# Minibinder substitutions against RNA methyltransferase At5g10620

The target was RNA methyltransferase At5g10620, from Mesangiospermae.

Target sequence: MEALLSSSSSSGVTAKYSIPPPGPLRFTGQSVRPIPVRILTVGKKRSAGVQLIVDDYVNKLSHYCPVEDVRVKSNPKSARDPTVQIEHEDQACMRCIKSQDEWVVLLDERGLELDSIQTASFIGNALIDGAPSLLFCIGGPYGHGRLLRRRANVSIKLSSLVLNHEVALVVLMEQLYRAWTILKGHKYHHH

Starting binder: QEEEEDEYDEEEEEEEEEELERLKRFLRFFSRLFRQSSNSHNKKVMRKYAKYYMERLKKLLKKLQ

This is the structural model for those sequences.
């Protein structure tokens, strides 16, 4: 177990390596508690192929943390005006938030750009700083509404590429899975 | 009625104090995350969040005076 995990526990590692002075620590190995992860999507019925992939990732992620697939129907009141559609979807998303303490993370092209290592650091720091759970939100075709944007704690960007919502979900789940393998010190399994 | 108003005021103050604690907790998280960020895009995004959360902190502290 690498002593670089914590400044309070690292007695010899920083003395043996010429690394930058210890700052806020990255987490590795078994030091990370499982934080519940909830993934909220606004969309239509998923294609069967996408659902199979999502189910596989839920299974893999469940070995690391509690995982919840939260689904909000796109255009739930059949509005013709996109602005009204966004408002209805927004209200439905707000009803899915469990408490004022839940950390809400939006997927947004203007958010923080995180690779897998940085995603692991994000999750680990959220645990240190007391997040009771993380709710990742993927919006509908017109994006996130005003209420959810105001409630959200932070936004992240999965890729410099523009992704449709089903692909964004799969990419998010892959990034979360990879991040958890990094946090737990497990080998990532390629398929 | 007067007791209900007193209880309401105390409940509102407790909610604002809880909000302050949540805000402080998230600001510590942002400070740690910012120190780890290296690219210019993320530094720009983090500065916007820091400004936003500092403004919220200031407003909430004024209410709790």
């Amino acid at each position: 177990m690498e002593a670089l995990l914590s400044s309070s526990s690292s007695s010899g590692v920083t003395a043996k390596y010429s690394i930058p002075p210890p700052g806020p620590l990255r987490f590795t190995g078994q030091s990370v508690r499982p934080i519940p992860v909830r993934i909220l999507t606004v969309g239509k019925k998923r294609s069967a192929g996408v659902q199979l992939i999502v189910d596989d990732y839920v299974n893999k992620l469940s070995h690391y943390c509690p995982v919840e697939d939260v689904r909000v129907k796109s255009n739930p009141k059949s509005a013709r005006d996109p602005t009204v559609q966004i408002e209805h979807e927004d209200q439905a998303c707000m009803r899915c938030i469990k408490s004022q303490d839940e950390w809400v993370v939006l997927l947004d092209e203007r958010g923080l750009e995180l690779d897998s290592i940085q995603t692991a650091s994000f999750i680990g720091n959220a645990l240190i700083d007391g997040a009771p759970s993380l709710l990742f939100c993927i919006g509908g075709p017109y994006g996130h509404g005003r209420l959810l944007r105001r409630r959200a704690n932070v936004s992240i960007k999965l890729s410099s590429l523009v992704l449709n919502h089903e692909v964004a979900l799969v990419v998010l789940m892959e990034q979360l899975y990879r991040a958890w393998t990094i946090l737990k010190g497990h080998k990532y399994h390629h398929h | 009625q007067e007791e209900e108003e007193d209880e309401y005021d105390e409940e509102e103050e407790e909610e604002e104090e809880e909000e302050l604690e949540r805000l402080k907790r998230f600001l510590r998280f942002f400070s740690r995350l910012f120190r780890q960020s290296s690219n210019s895009h993320n530094k720009k995004v983090m500065r916007k969040y820091a400004k936003y959360y500092m403004e919220r902190l200031k407003k909430l502290l004024k209410k709790l005076q």

Nothing was tested at the bench, so all structures and effects on binding described here are computed predictions.

## F29M+F34Y

The first variant, F29M+F34Y, had a much weaker modelled interaction than the starting binder, which served as the initial reference. Both positions lay in binder helix 1. F29 had rested against target W103, F122, N125, A126 and D129, whereas F34 had no consistent partner. The variant could not be placed reliably on the target, and the pair alone did not show which substitution was responsible.

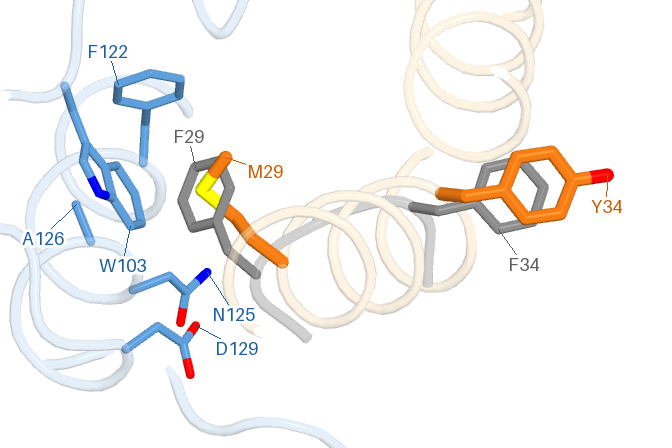
F29M+F34Y overlaid on the reference pose near target W103, F122, N125, A126 and D129, with old side chains in gray, new ones in orange and target residues in blue. Each close-up shows one of several predicted models, with close polar atoms joined by dashes; only those that persist from model to model count as bonds in the text.

## F29M

F29M alone also weakened the modelled interaction sharply. Again no dependable binding position emerged, so losing this ring was enough to do the damage. Methionine is hydrophobic, but its narrow, flexible chain probably could not replace a broad aromatic face beside target W103 and F122.

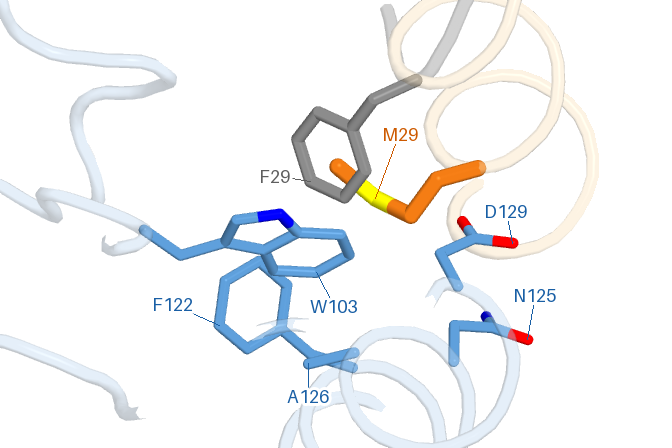
F29M with target W103, F122, N125, A126 and D129.

## R25Y+F26Y

With R25Y+F26Y in helix 1, the modelled interaction became far weaker. Binder R25 had lain against target D129 and G130, and F26 against target W103, N153 and V154. The variant's placement was too uncertain to assign new contacts. Removing a positive charge near an aspartate may have hurt, as may adding a hydroxyl at a partly nonpolar site, but the two effects were not separated.

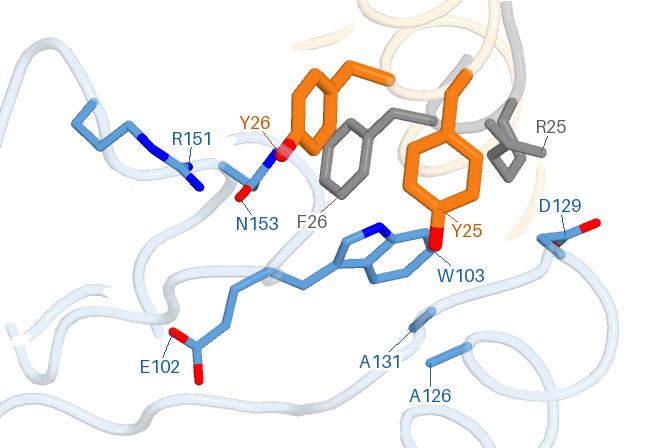
R25Y+F26Y overlaid on the reference pose, with target residues including W103, D129 and N153.

## Y49Q

In helix 2, Y49Q made the modelled interaction much weaker. The tyrosine had covered target V154 and formed hydrogen bonds to S155, including its backbone. With glutamine, the binder had no well-defined position. Glutamine can also form hydrogen bonds, which suggested that the ring's surface or reach mattered.

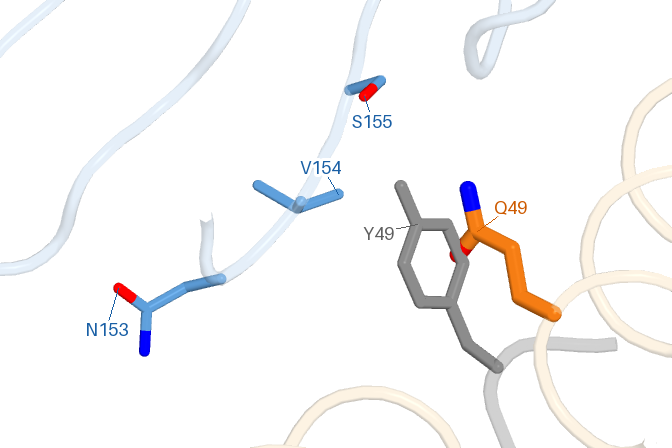
Y49Q beside target N153, V154 and S155.

## R22Y+Y49I

A far weaker modelled interaction followed from R22Y+Y49I, which changed one residue in each helix. Binder R22 had made a hydrogen bond to target Q100 and a salt bridge with D101. Tyrosine lacks the charge for that bridge, and isoleucine at binder position 49 has no hydroxyl to offer target S155. Either loss could have contributed, and no trustworthy complex was obtained.

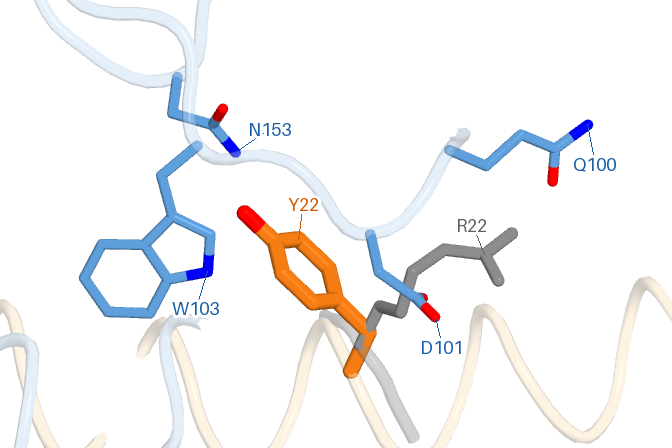
R22Y overlaid on the reference pose near target Q100, D101, W103 and N153.

## F26G+R28K

The helix 1 pair F26G+R28K greatly weakened the modelled interaction and left the binding mode unresolved. Glycine removed the ring that had met target W103, N153 and V154, and it also tends to destabilize helices. Binder R28 had only grazed target D129, and lysine kept its charge. F26G was therefore the likelier cause, although it was not tested alone.

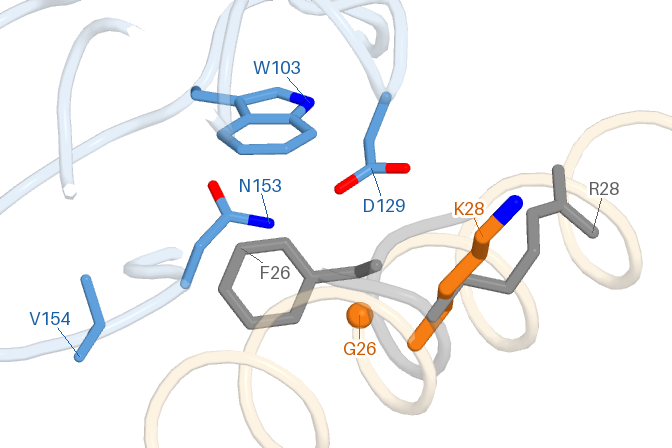
F26G+R28K overlaid on the reference pose with target W103, D129, N153 and V154.

## F30V+F34Y

F30V+F34Y, also in helix 1, strengthened the modelled interaction, and this variant became the reference. Binder F30 had touched target V154, but neither V30 nor Y34 held a consistent contact. Elsewhere, binder R32 gained a contact with target I128. A smaller residue at position 30 may have let the helix settle differently, but the contacts gave no clear explanation, and neither substitution could be credited alone.

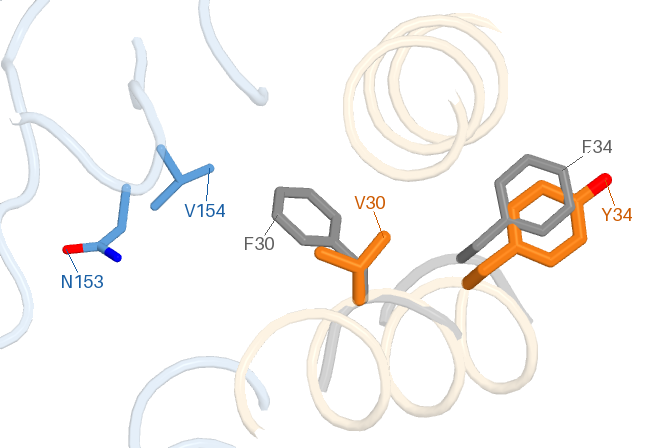
F30V+F34Y with target N153 and V154.

## Y49Q on the F30V+F34Y background

Repeated on the new reference, Y49Q again left the modelled interaction much weaker. This time the complex could be interpreted. Where tyrosine had leaned on target V154 and hydrogen-bonded to the S155 backbone, glutamine only brushed those residues. The shorter side chain apparently could not engage this target strand as the ring and its hydroxyl had.

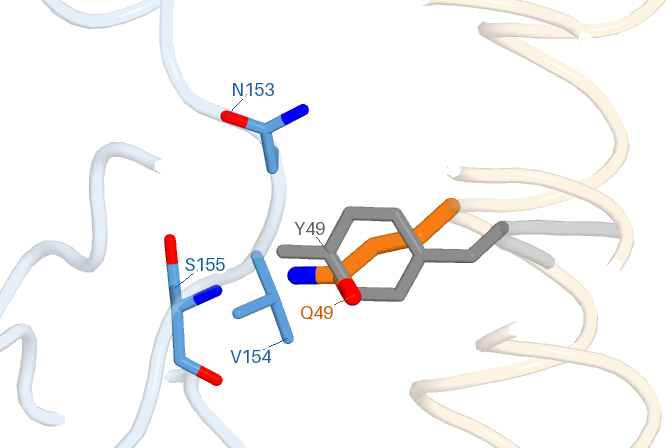
Y49Q next to target N153, V154 and S155.

## F26S+H41K

The modelled interaction was far weaker with F26S+H41K. S26 formed a hydrogen bond to target N153 but gave up the ring's contacts with W103 and V154. In helix 2, H41 had hydrogen-bonded to the target G111 backbone and touched E113, while K41 found no lasting partner.

Binder R22 also lost its salt bridge with target D101 and sat near the like-charged target R151. Binder R25 paired with D101 instead, but the new polar contacts evidently did not make up for the combined losses.

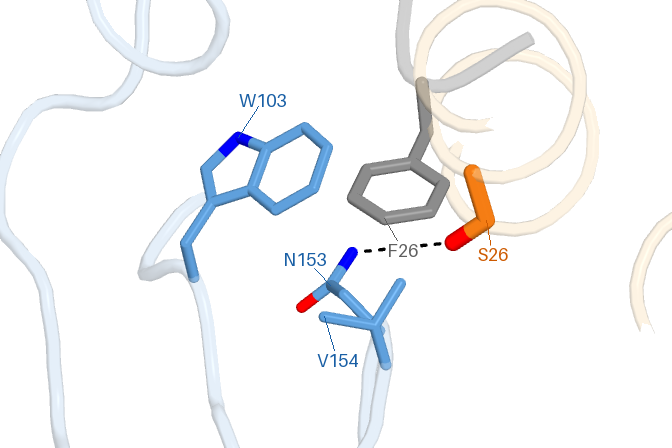
F26S with target W103, N153 and V154.

## E18W

Introducing E18W in helix 1 weakened the modelled interaction by a wide margin. The glutamate had no regular target contact, the tryptophan merely skimmed target D101, and binder R32 lost its contact with target I128. These small changes did not account for so large an effect.

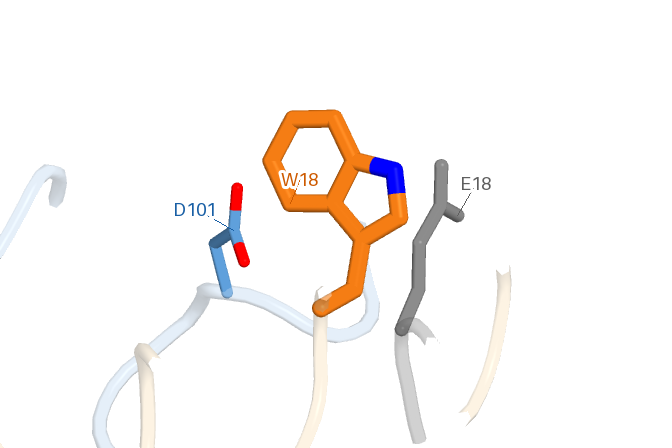
E18W near target D101.

## F26D

F26D gave a much weaker modelled interaction, with no reliable placement of the binder. As a single substitution, it showed that position 26 was sensitive in its own right. A short, charged aspartate was probably a poor replacement for the ring against target W103, N153 and V154, since it offers little nonpolar surface and is costly to remove from water.

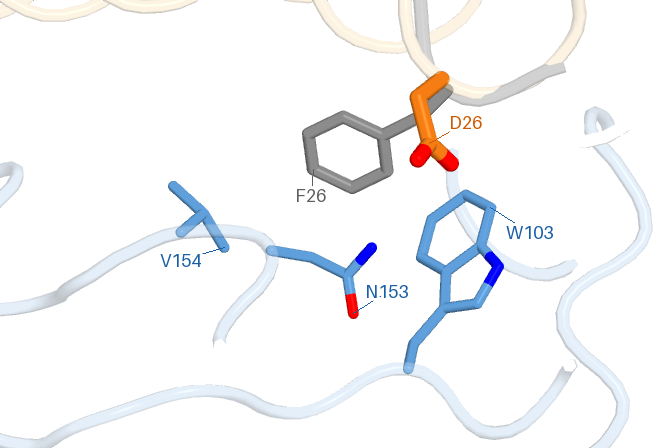
F26D overlaid on the reference pose beside target W103, N153 and V154.

## Y52F

Removing a hydroxyl from helix 2 with Y52F made the modelled interaction weaker. Neither residue engaged the target consistently, although the contact between binder R32 and target I128 disappeared. The cause remained unclear and may have been indirect.

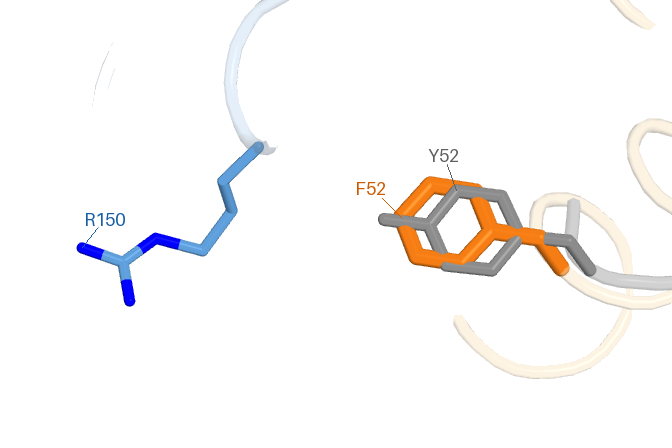
Y52F with target R150.

## F29V

With F29V, the modelled interaction weakened greatly, and the binder's position became uncertain. In the reference, F29 had nestled among target W103, F122, N125, A126 and D129, with a backbone hydrogen bond to D129. Valine, like methionine earlier, kept the site nonpolar, so the size and flat shape of phenylalanine appeared to matter beyond hydrophobicity.

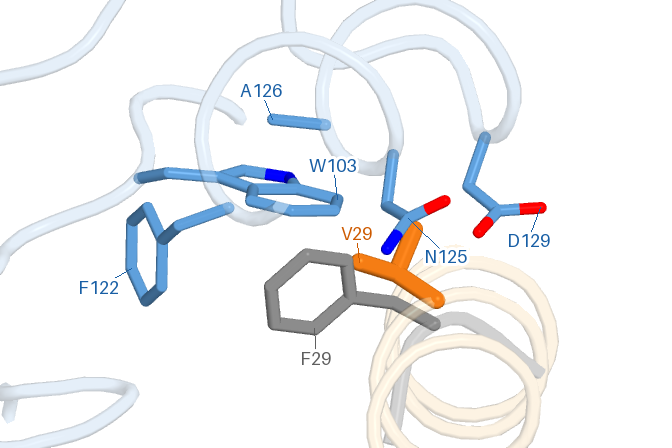
F29V overlaid on the reference pose among target W103, F122, N125, A126 and D129.

## F26T+N42F

Combining F26T+N42F produced a far weaker modelled interaction and moved the binder on the target. T26 reached target N153 but not W103 or V154. In helix 2, N42 had contacted target L112 and E113 and hydrogen-bonded to the E113 backbone, whereas F42 lay against target L114 and Q118. Binder R22 also lost its hydrogen bond to target Q100 and its close fit against Q100 and D101. The ring added at one site seemingly could not repay what was lost across the interface.

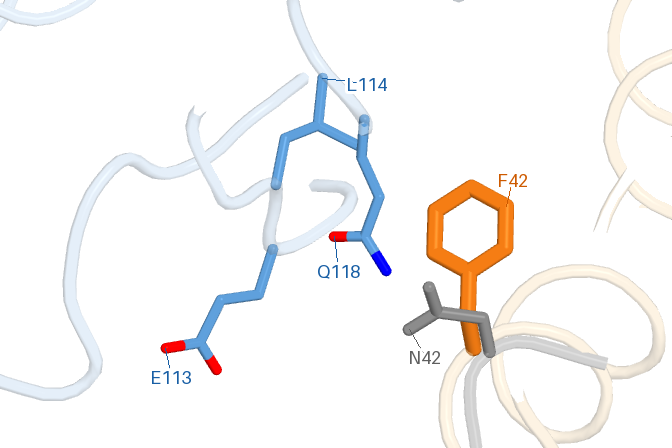
N42F with target E113, L114 and Q118, the earlier binder overlaid on the new pose.

## L33M

The modelled interaction grew stronger with L33M in helix 1, and the substitution joined F30V+F34Y in the reference. Leucine had contacted target F122, and methionine kept that contact while also reaching N125. Its longer, unbranched chain probably fitted better along this target helix.

Binder Y53 regained close contact with target N153. Binder R32 lost its contact with target I128, which suggested that this contact was not essential.

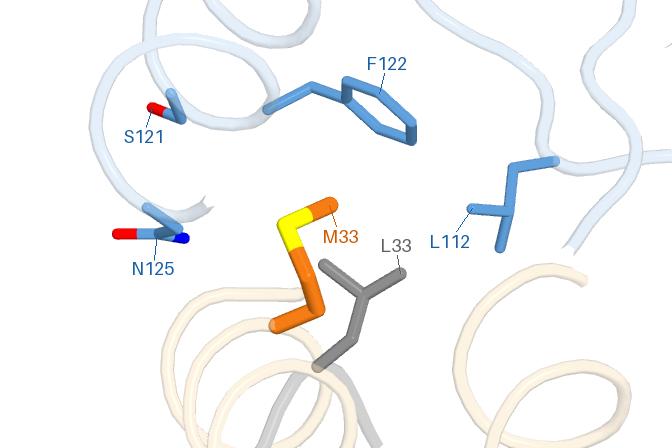
L33M with target L112, S121, F122 and N125.

## N39Y

N39Y, in the loop between the binder helices, left the modelled interaction much weaker. The asparagine had made only glancing contact with target E113, yet the variant could not be positioned with any certainty. That contact explained little. Asparagine readily adopts turn conformations, so a bulky tyrosine may have disturbed the loop.

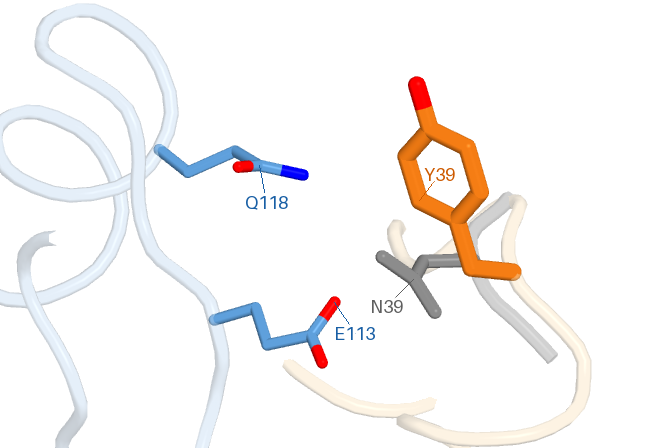
N39Y overlaid on the reference pose near target E113 and Q118.

## L27N+R28L

L27N+R28L in helix 1 weakened the modelled interaction. N27 lost the leucine's faint contact with target L4, while L28, like the arginine before it, scarcely reached target D129. The binder shifted, and its R22 gained a hydrogen bond to the target Q100 backbone. Losing a nonpolar side chain at 27 or a positive charge at 28 may have mattered, but these marginal contacts did not settle the question.

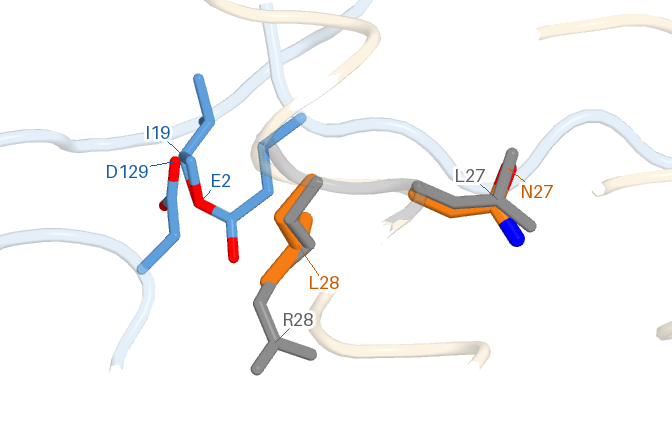
L27N+R28L with target E2, I19 and D129, the earlier binder overlaid on the new pose.

## Final design: F30V+L33M+F34Y

The best design carried F30V+L33M+F34Y. Its modelled interaction was far stronger than that of the starting binder, and its interface was predicted with confidence.

Final binder: QEEEEDEYDEEEEEEEEEELERLKRFLRFVSRMYRQSSNSHNKKVMRKYAKYYMERLKKLLKKLQ

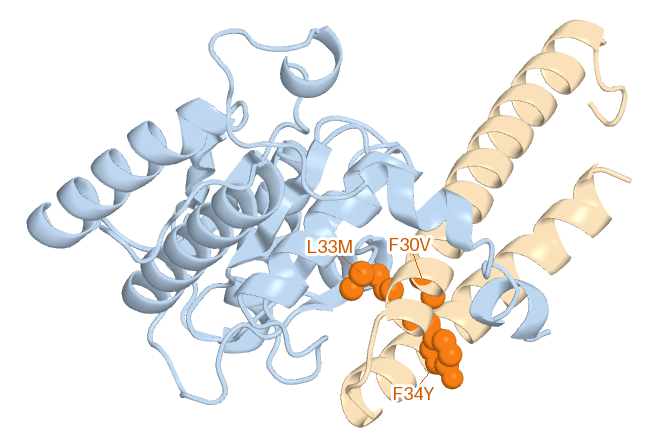
The whole final complex, with the target in pale blue, the binder in pale orange and side chains that differ from the start as orange spheres.

## What the predictions favored

In binder helix 1, the predictions favored phenylalanine at 26, against target W103, N153 and V154, and at 29, against target W103 and the helix bearing F122. Methionine was preferred to leucine at binder position 33. V30 and Y34 were favored as a pair, without consistent target contacts of their own. In helix 2, position 49 was best served by tyrosine, which both covered target V154 and hydrogen-bonded to the S155 backbone.

The best design also kept polar contacts around this core. Binder R22 and R32 formed salt bridges with target D101 and D129, respectively. Binder Q36 hydrogen-bonded to target N125, and binder H41, N42 and Y53 to the target backbone at G111, E113 and N153. None of these was changed alone, so their individual value remained an inference.

The predictions argued against replacing the rings at binder positions 26, 29 and 49, and against introducing tryptophan at 18 or tyrosine at 39. Y52F and L27N+R28L were also disfavored, so having little contact with the target did not make a position safe to change.